# Mutational analysis of a nanobody designed against an ankyrin repeat protein

Target, an ankyrin repeat protein from Ancylostomatidae (possibly a single domain of it): MRGERSASKTSDEPPTEHQCSDALIAARLGHPNCLLRMSAEQLLQKDSLGETAMHKAARAKDYALAKLLLEKAPILRELTSLCGETPAHIAVAVGDDRIVELLLSGKTKDTLKAALTRDVNGTSVLIASVAHGNNKIALWLLKRFGKELASLPNVCKMTALHVAAAQANLDYIKNAIKCDPKSVDTRDVFGCTPCAYAVQGGNIYALRYLVEKAHAEISSVSCRADDGSTSSYHL

Starting nanobody (VHH): QVQLQESGGGLVQAGGSLRLSCAVSGIIFRRYAVYWYRQAPGKQRELVAIITAIGGKKYADSAKGRFTISRDNTKNTVYLQMDNLKPEDTAVYYCNADNIGLSYWGQGTQVTVSS

Here is the predicted structure of the unmutated complex.
């Protein structure tokens, strides 16, 4: 009897019994048993982008893998890539609510550090979530971390409110103003307020809300240098 | 209508130099950070260098000391000067412009370093 398609016997590797030498390979191939055998320290390995297995799990929207990794090596929630991104930055960009909550719902210093981390361009998870249109995530972050997160600017001093105004994101605008009413007139390095971005985007309903309900100063529809000089800035 | 166009790639002998350019249109360039990435056949894309909107620079370990990123806001162009090139630098090089987590990619330019 040859039952035997001997093809199975010529298989190069048994999938569940091989041991990956490398957390990034194990995460890419979806080999949780290999990851379970690794030490917490082995799980901290970074690839050529500076990304860990947790960054890869977030990009793949693999909640089960992300949960396993976080249980074995909690520090993974706060480790950053070469671009300064935490795994949460990637999770908000791809729009995975469950991984965002997994990474940021705890009450530890590591959770707060991860939530307040800005990438190399100063982009916070809140700015990124608004920019990607992931409003459920953005509002969850705003509710959980409040003004401390919402006020974090990028390197150009833009906040998530500036981004929301440029994108006509009225839902975020309403909630951000409720959280921090004074943010309505914040100027970035180009002298531009949220209103100025709403005007440049032609976002009439966002502009109307900012002026009429959020009490933005009428002069805020133009961009101005902070030193009193007038200059033209463009979005 | 945003366009990023890489140029300056080509064939060069080991030890030589190339200068890559990334010309950008359709955005307000001075607000954007620009990244250079590279990808060799069969390998994952890797970061090479970053220049932020306000001129801050960061390099991957493989590029430090050999590559220099710069920008000219009057020409809406970012440059990557690559010196002392090695066969390991052979890859397609891509520029990426990013503001606030929203990014645009170029088509890439081939760099080939012969031994």
């Amino acid at each position: 009897m040859r039952g035997e398609r001997s093809a199975s016997k010529t298989s190069d590797e048994p999938p569940t019994e091989h041991q990956c030498s490398d957390a990034l390979i194990a995460a890419r191939l979806g080999h949780p048993n290999c990851l379970l055998r690794m030490s917490a320290e082995q799980l901290l390995q970074k690839d050529s982008l500076g990304e860990t297995a947790m960054h890869k799990a977030a990009r793949a929207k693999d909640y089960a893998l992300a949960k396993l990794l976080l249980e074995k090596a909690p520090i993974l929630r706060e480790l950053t890539s070469l671009c300064g991104e935490t795994p949460a930055h990637i999770a908000v960009a791809v729009g995975d609510d469950r991984i965002v909550e997994l990474l940021l719902s705890g009450k530890t210093k590591d959770t707060l550090k991860a939530a307040l981390t800005r990438d190399v361009n100063g982009t916070s998870v809140l700015i990124a979530s608004v920019a990607h249109g992931n409003n459920k995530i953005a509002l969850w972050l705003l509710k959980r971390f409040g003004k401390e997160l919402a006020s974090l600017p990028n390197v150009c001093k833009m906040t998530a409110l500036h981004v929301a105004a440029a994108q006509a994101n009225l839902d975020y605008i309403k909630n951000a103003i409720k959280c921090d009413p004074k943010s309505v007139d914040t100027r970035d390095v180009f002298g531009c307020t949220p209103c100025a971005y709403a005007v440049q985007g032609g976002n009439i309903y966002a502009l109307r809300y900012l002026v009429e309900k959020a009490h933005a100063e009428i002069s805020s529809v133009s961009c101005r240098a902070d030193d009193g000089s007038t200059s033209s800035y463009h979005l | 209508q945003v366009q990023l166009q890489e140029s300056g790639g080509g064939l060069v002998q080991a030890g030589g130099s190339l200068r890559l350019s990334c010309a950008v249109s359709g955005i307000i360039f001075r607000r954007y950070a620009v990244y250079w990435y590279r990808q060799a056949p069969g390998k994952q894309r890797e970061l090479v260098a970053i220049i932020t909107a306000i001129g801050g620079k960061k390099y991957a370990d493989s590029a430090k000391g050999r590559f220099t990123i710069s920008r000219d806001n009057t020409k809406n162009t970012v440059y990557l000067q690559m010196d002392n090139l090695k066969p390991e630098d052979t890859a397609v090089y891509y520029c990426n412009a990013d503001n606030i987590g929203l990014s645009y990619w170029g088509q890439g330019t081939q760099v080939t370093v012969s031994s």

The site combined helical target residues, including Ile127, Ala131, His132 and Val163, with loops bearing Leu82, Cys83, Asn121, Val155 and Phe190. The nanobody initially met the helices through CDR3 and the loops through CDR1, CDR2 and its framework. Residues are numbered sequentially along each chain, without an antibody numbering scheme. Nothing was measured experimentally; all structures and effects on binding are computed predictions.

## Ile100Val

Ile100Val was expected to improve binding over the starting design. In CDR3, Ile100 had rested against target Ile127, Ala131 and Val163. Valine kept these contacts and also reached target Met158, suggesting that a branched side chain one carbon smaller settled more easily into this hydrophobic patch. The design became the current lead.

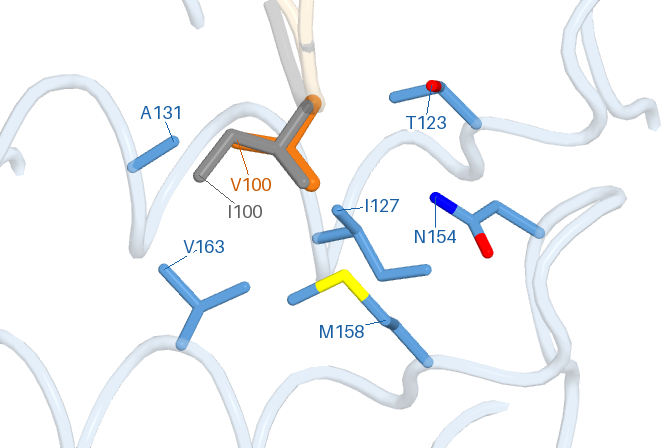
Ile100Val near target Ile127, Ala131, Met158 and Val163, with the old side chain in gray, the new one in orange and target residues in blue. The close-ups each come from a single predicted structure, whose polar contacts are dashed; the description keeps to bonds found in a majority of the models.

## Arg31Phe

The Arg31Phe variant was predicted to bind less avidly than the current lead. Arg31 in CDR1 had lain against target Phe190 and Tyr197, whereas phenylalanine retained only Phe190. A long, flexible arginine may span these aromatic residues better than a rigid ring. Arg31 was kept.

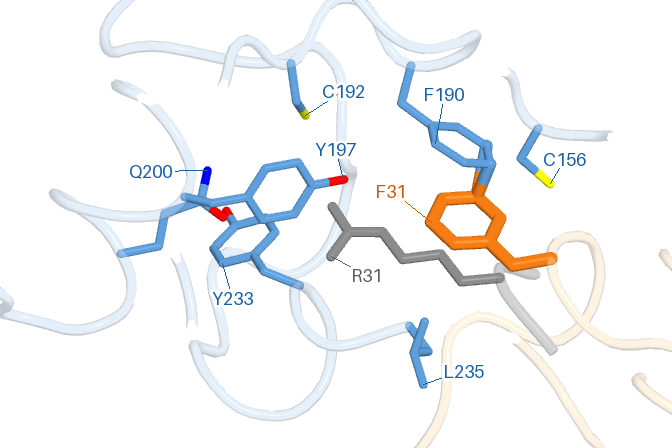
Arg31Phe with target residues including Phe190 and Tyr197.

## Tyr35Asn

Predicted binding after Tyr35Asn remained comparable. Tyr35 in CDR1 had packed against target Cys83 and hydrogen-bonded to target Asn121. The shorter asparagine made no lasting contact, but nanobody Asp98 formed a hydrogen bond to Asn121, which may have offset the loss. The current lead was unchanged.

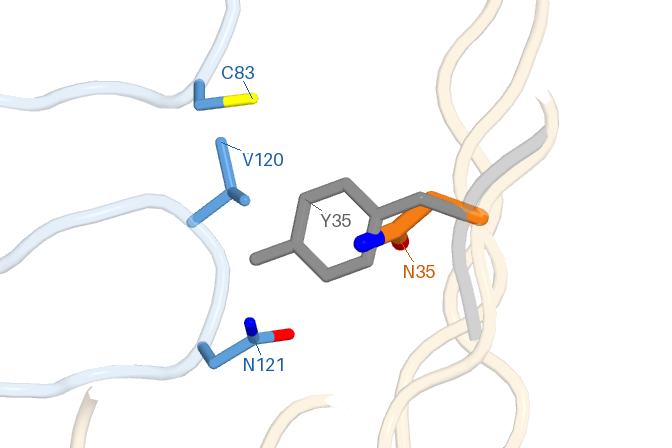
Tyr35Asn beside target Cys83, Val120 and Asn121.

## Arg31Ile and Gly101Tyr

Together, Arg31Ile and Gly101Tyr were expected to weaken binding severely. Previously, Arg31 had contacted target Phe190 and Tyr197, and the backbone of Gly101 in CDR3 had hydrogen-bonded to target His132. The variant could not be placed reliably on the target, so its contacts were unknown. Shortening residue 31 or crowding the CDR3 backbone with a ring could have been responsible, and neither mutation was retained.

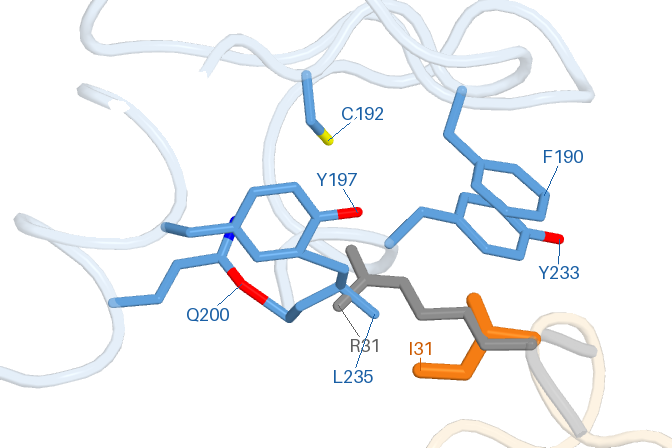
Arg31Ile with target residues including Phe190 and Tyr197.

## Lys58Tyr

The Lys58Tyr variant was predicted to bind far less avidly than the current lead. Lys58 in CDR2 had donated a hydrogen bond to the backbone of target Leu82. With tyrosine, no dependable binding mode emerged. A stiff aromatic side chain probably could not reproduce the approach of the flexible lysine to that backbone, and Lys58 stayed.

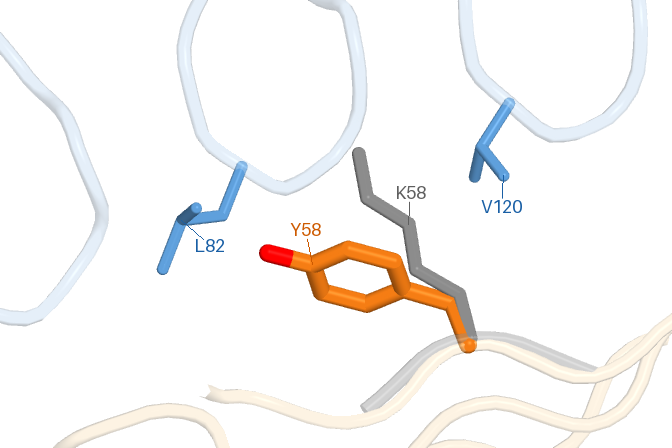
Lys58Tyr near target Leu82 and Val120, with the variant superimposed on the earlier design's pose.

## Ile54Thr and Asp98Asn

Modelled binding after Ile54Thr and Asp98Asn improved greatly. In CDR2, threonine packed against target Val155 as isoleucine had, and in CDR3, asparagine only grazed target Asn121, like the aspartate before it. The contacts therefore did not explain the gain. One mutation reduced hydrophobic bulk and the other removed a negative charge, but their contributions could not be separated. Both entered the current lead.

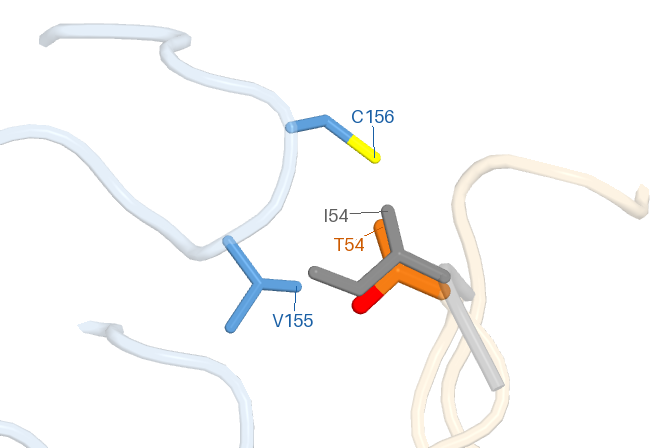
Ile54Thr beside target Val155 and Cys156.

## Ala53Ser

Ala53Ser was expected to weaken binding substantially. The backbone of Ala53 in CDR2 had hydrogen-bonded to target Asn121; serine preserved this bond and added another through its hydroxyl. The contacts alone did not account for the loss, although a hydroxyl in a confined space can cost more in crowding and displaced water than its bond returns. Alanine was retained.

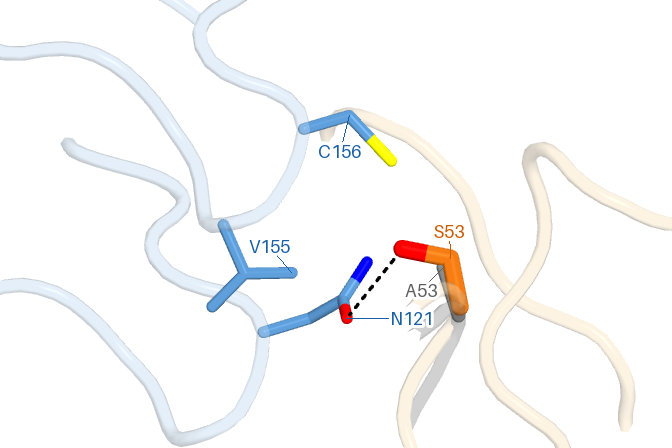
Ala53Ser with target Asn121, Val155 and Cys156.

## Thr54Leu

The Thr54Leu variant was predicted to bind less avidly than the current lead. Leucine made only marginal contact with target Val155, against which both threonine and the original isoleucine had packed. Those residues branch at the β-carbon, so bulk close to the backbone may suit this contact better than bulk farther out. Thr54 remained in place.

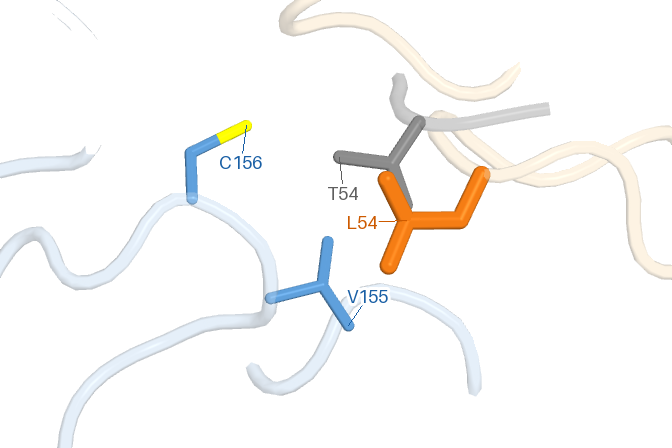
Thr54Leu beside target Val155 and Cys156.

## Asn99Leu

Computed binding after Asn99Leu improved. Asn99 in CDR3 had merely brushed target Asn121, Asn154, Met158 and Leu235. Leucine, similar in size but nonpolar, packed against Met158 and Leu235 and was plausibly a better match for these hydrophobic neighbors. Nanobody Arg31 also gained a hydrogen bond to target Gln200. The mutation was carried forward.

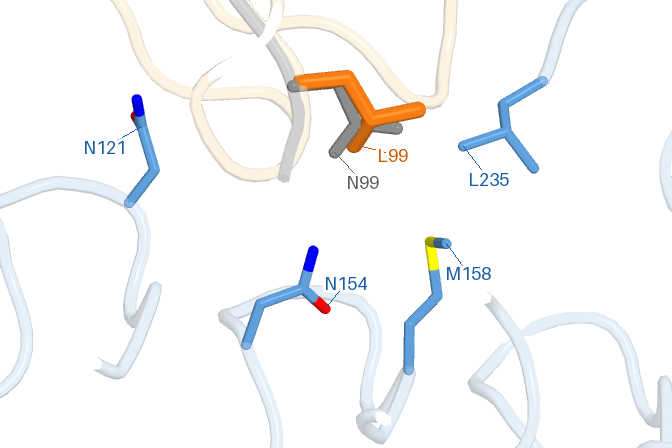
Asn99Leu among target Asn121, Asn154, Met158 and Leu235.

## Tyr35Phe

Tyr35Phe was expected to weaken binding markedly. Phenylalanine kept the contact with target Cys83 and added Val120, but lacked the hydroxyl that had bonded to target Asn121. Elsewhere, nanobody Val2 lost its packing against target His234, and Arg30 and Arg31 lost hydrogen bonds to the target's Arg224 backbone and Gln200, respectively.

Target Asn121 may need a polar partner in this area. The tolerated Tyr35Asn design had supplied one through Asp98, whereas no replacement bond appeared here. Tyr35 was kept.

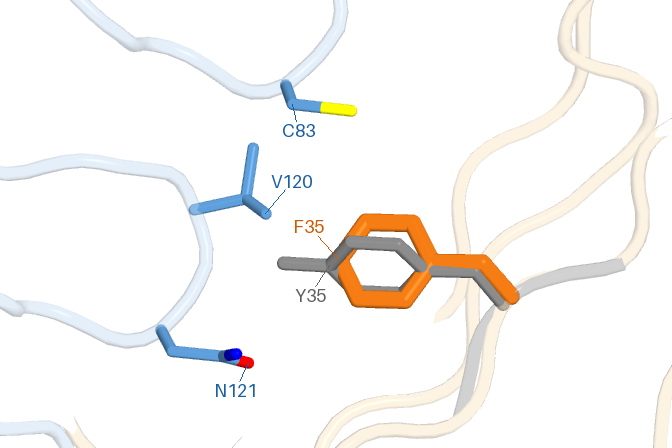
Tyr35Phe beside target Cys83, Val120 and Asn121.

## Ile27Thr and Leu102Thr

The variant carrying Ile27Thr and Leu102Thr was predicted to bind much less avidly than the current lead. Residue 27 in CDR1 exchanged a glancing contact with target His234 for one with Asp227. In CDR3, Leu102 had packed against target Ala131 and His132, which the shorter threonine scarcely reached. Nanobody Arg31 gained packing against target Phe190, while the contacts with His234, Arg224 and Gln200 were again lost. Poorer coverage of the helix was a plausible cause, although neither mutation was tested alone. Both were discarded.

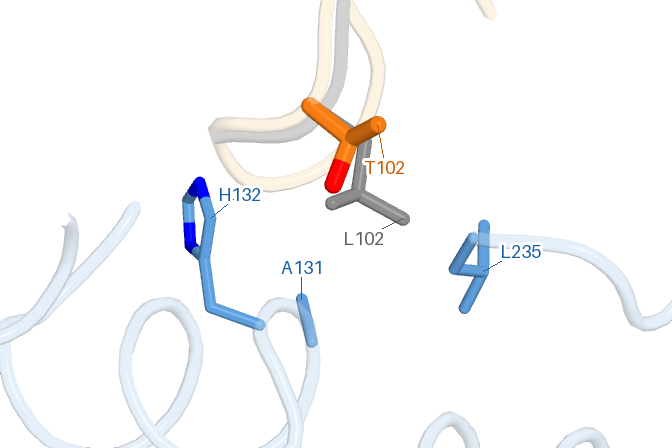
Leu102Thr with target Ala131, His132 and Leu235.

## Val100Tyr

Predicted binding after Val100Tyr deteriorated sharply. Tyrosine still contacted target Ile127 and Ala131 but lost Val163, and the nanobody shifted on the target, also giving up the contacts with His234, Arg224 and Gln200. Since valine had also been favored over isoleucine, this patch appeared to offer little room for bulk. Val100 was retained.

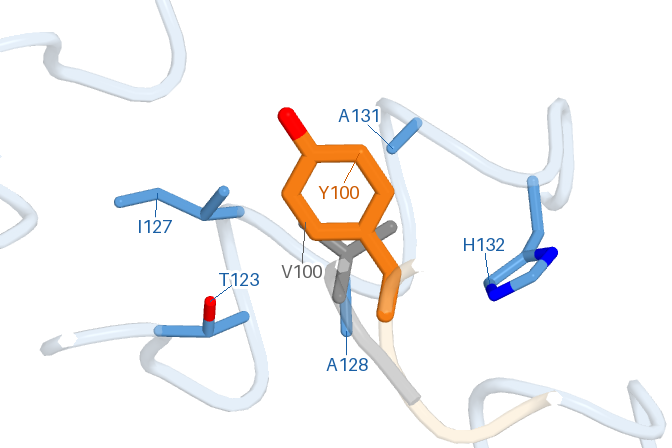
Val100Tyr near target Ile127, Ala131 and His132, with the old binder superimposed on the new pose.

## Gly26Ile and Ser103Lys

Gly26Ile with Ser103Lys was expected to improve binding. Gly26 in CDR1 had lightly touched target His234, and isoleucine made no persistent contact. In CDR3, lysine replaced a serine with no regular partner and formed a salt bridge with target Glu85. This charge pairing was a plausible source of the gain, but it was not isolated.

Nanobody Arg31 also gained packing against target Phe190. The contacts with His234, Arg224 and Gln200 disappeared here too, so their loss was unlikely to explain the earlier declines by itself. Both mutations joined the current lead.

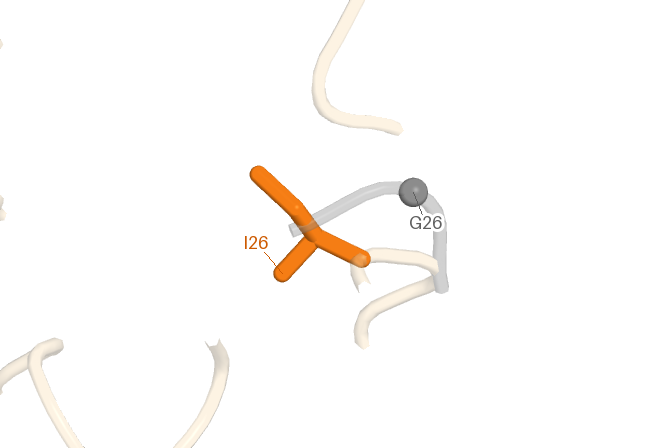
Gly26Ile, with no target residue close enough to be drawn.

## Ile28His and Arg31Asp

The variant with Ile28His and Arg31Asp was predicted to bind far less avidly than the current lead, and it yielded no reliable complex. Ile28 in CDR1 had no stable target contact by this stage. Arg31, however, had packed against target Met158, Phe190 and Tyr197, hydrogen-bonded to Tyr197 and formed a salt bridge with Asp226. A short, negative aspartate would probably lose that reach and could repel Asp226, although an effect of His28 could not be excluded. Neither mutation was kept.

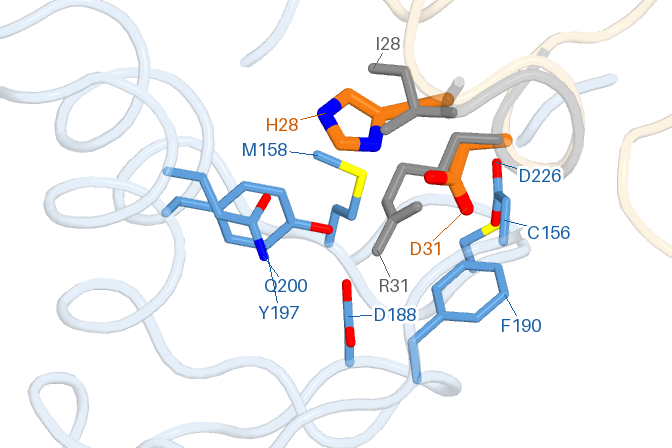
Arg31Asp and Ile28His with target residues including Phe190, Tyr197 and Asp226, the variant superimposed on the earlier design's pose.

## Arg30Ile and Leu102Thr

Modelled binding after Arg30Ile and Leu102Thr deteriorated greatly. Arg30 in CDR1 had lain against target Phe190 and Asp226, whereas isoleucine only skimmed Gln200. Threonine at position 102 exchanged packing on target Ala131 and His132 for a hydrogen bond to the Ala131 backbone. Nanobody Val100 also lost Ala131, while Thr54 gained target Cys156. Both designs containing Leu102Thr thus fared poorly, casting suspicion on it without isolating its effect. The current lead stood.

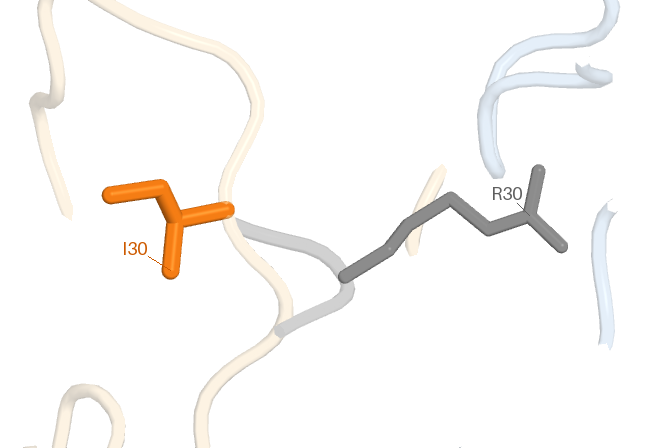
Arg30Ile, with the old binder superimposed on the new pose and no target residue near enough to be drawn.

## Final design and target preferences

The best design carried Gly26Ile, Ile54Thr, Asp98Asn, Asn99Leu, Ile100Val and Ser103Lys. It was predicted to bind far better than the starting nanobody, with a confidently modelled interface.

Final sequence: QVQLQESGGGLVQAGGSLRLSCAVSIIIFRRYAVYWYRQAPGKQRELVAIITATGGKKYADSAKGRFTISRDNTKNTVYLQMDNLKPEDTAVYYCNANLVGLKYWGQGTQVTVSS

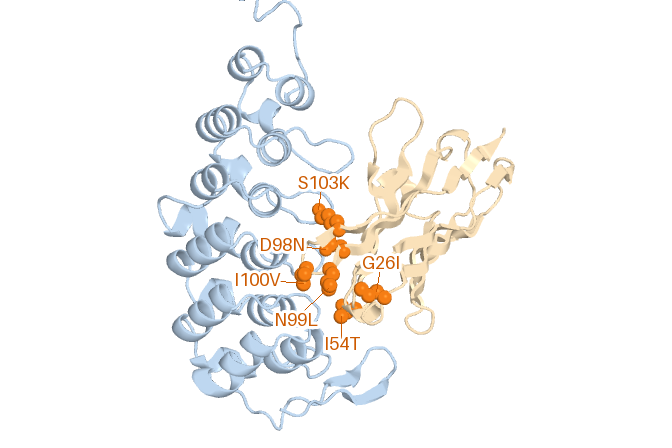
The final complex, with the target in pale blue, the nanobody in pale orange and side chains that differ from the start as orange spheres.

In CDR3, the predictions favored a compact valine at position 100 against target Ile127, Ala131 and Val163, and leucine at 99, although its packing on target Met158 and Leu235 was not evident in the final model. Designs combining mutations tentatively supported leucine at 102 over target Ala131 and His132, and lysine at 103 opposite target Glu85.

In CDR1, the predictions favored a long, positive side chain at 31, and less certainly at 30, near target Phe190 and Asp226, along with a hydrogen-bonding partner for target Asn121 such as Tyr35. In CDR2, they favored alanine at 53, a β-branched residue at 54 against target Val155, and lysine at 58 reaching the target's Leu82 backbone. Framework Tyr37 and Leu47, never varied, covered target Leu49 and the Leu82–Cys83 pair, respectively.

The predictions argued against aromatic side chains at 31, 58 and 100, against removing the hydroxyl of Tyr35 without another partner for target Asn121, and against adding a hydroxyl at 53, even one that made a new hydrogen bond.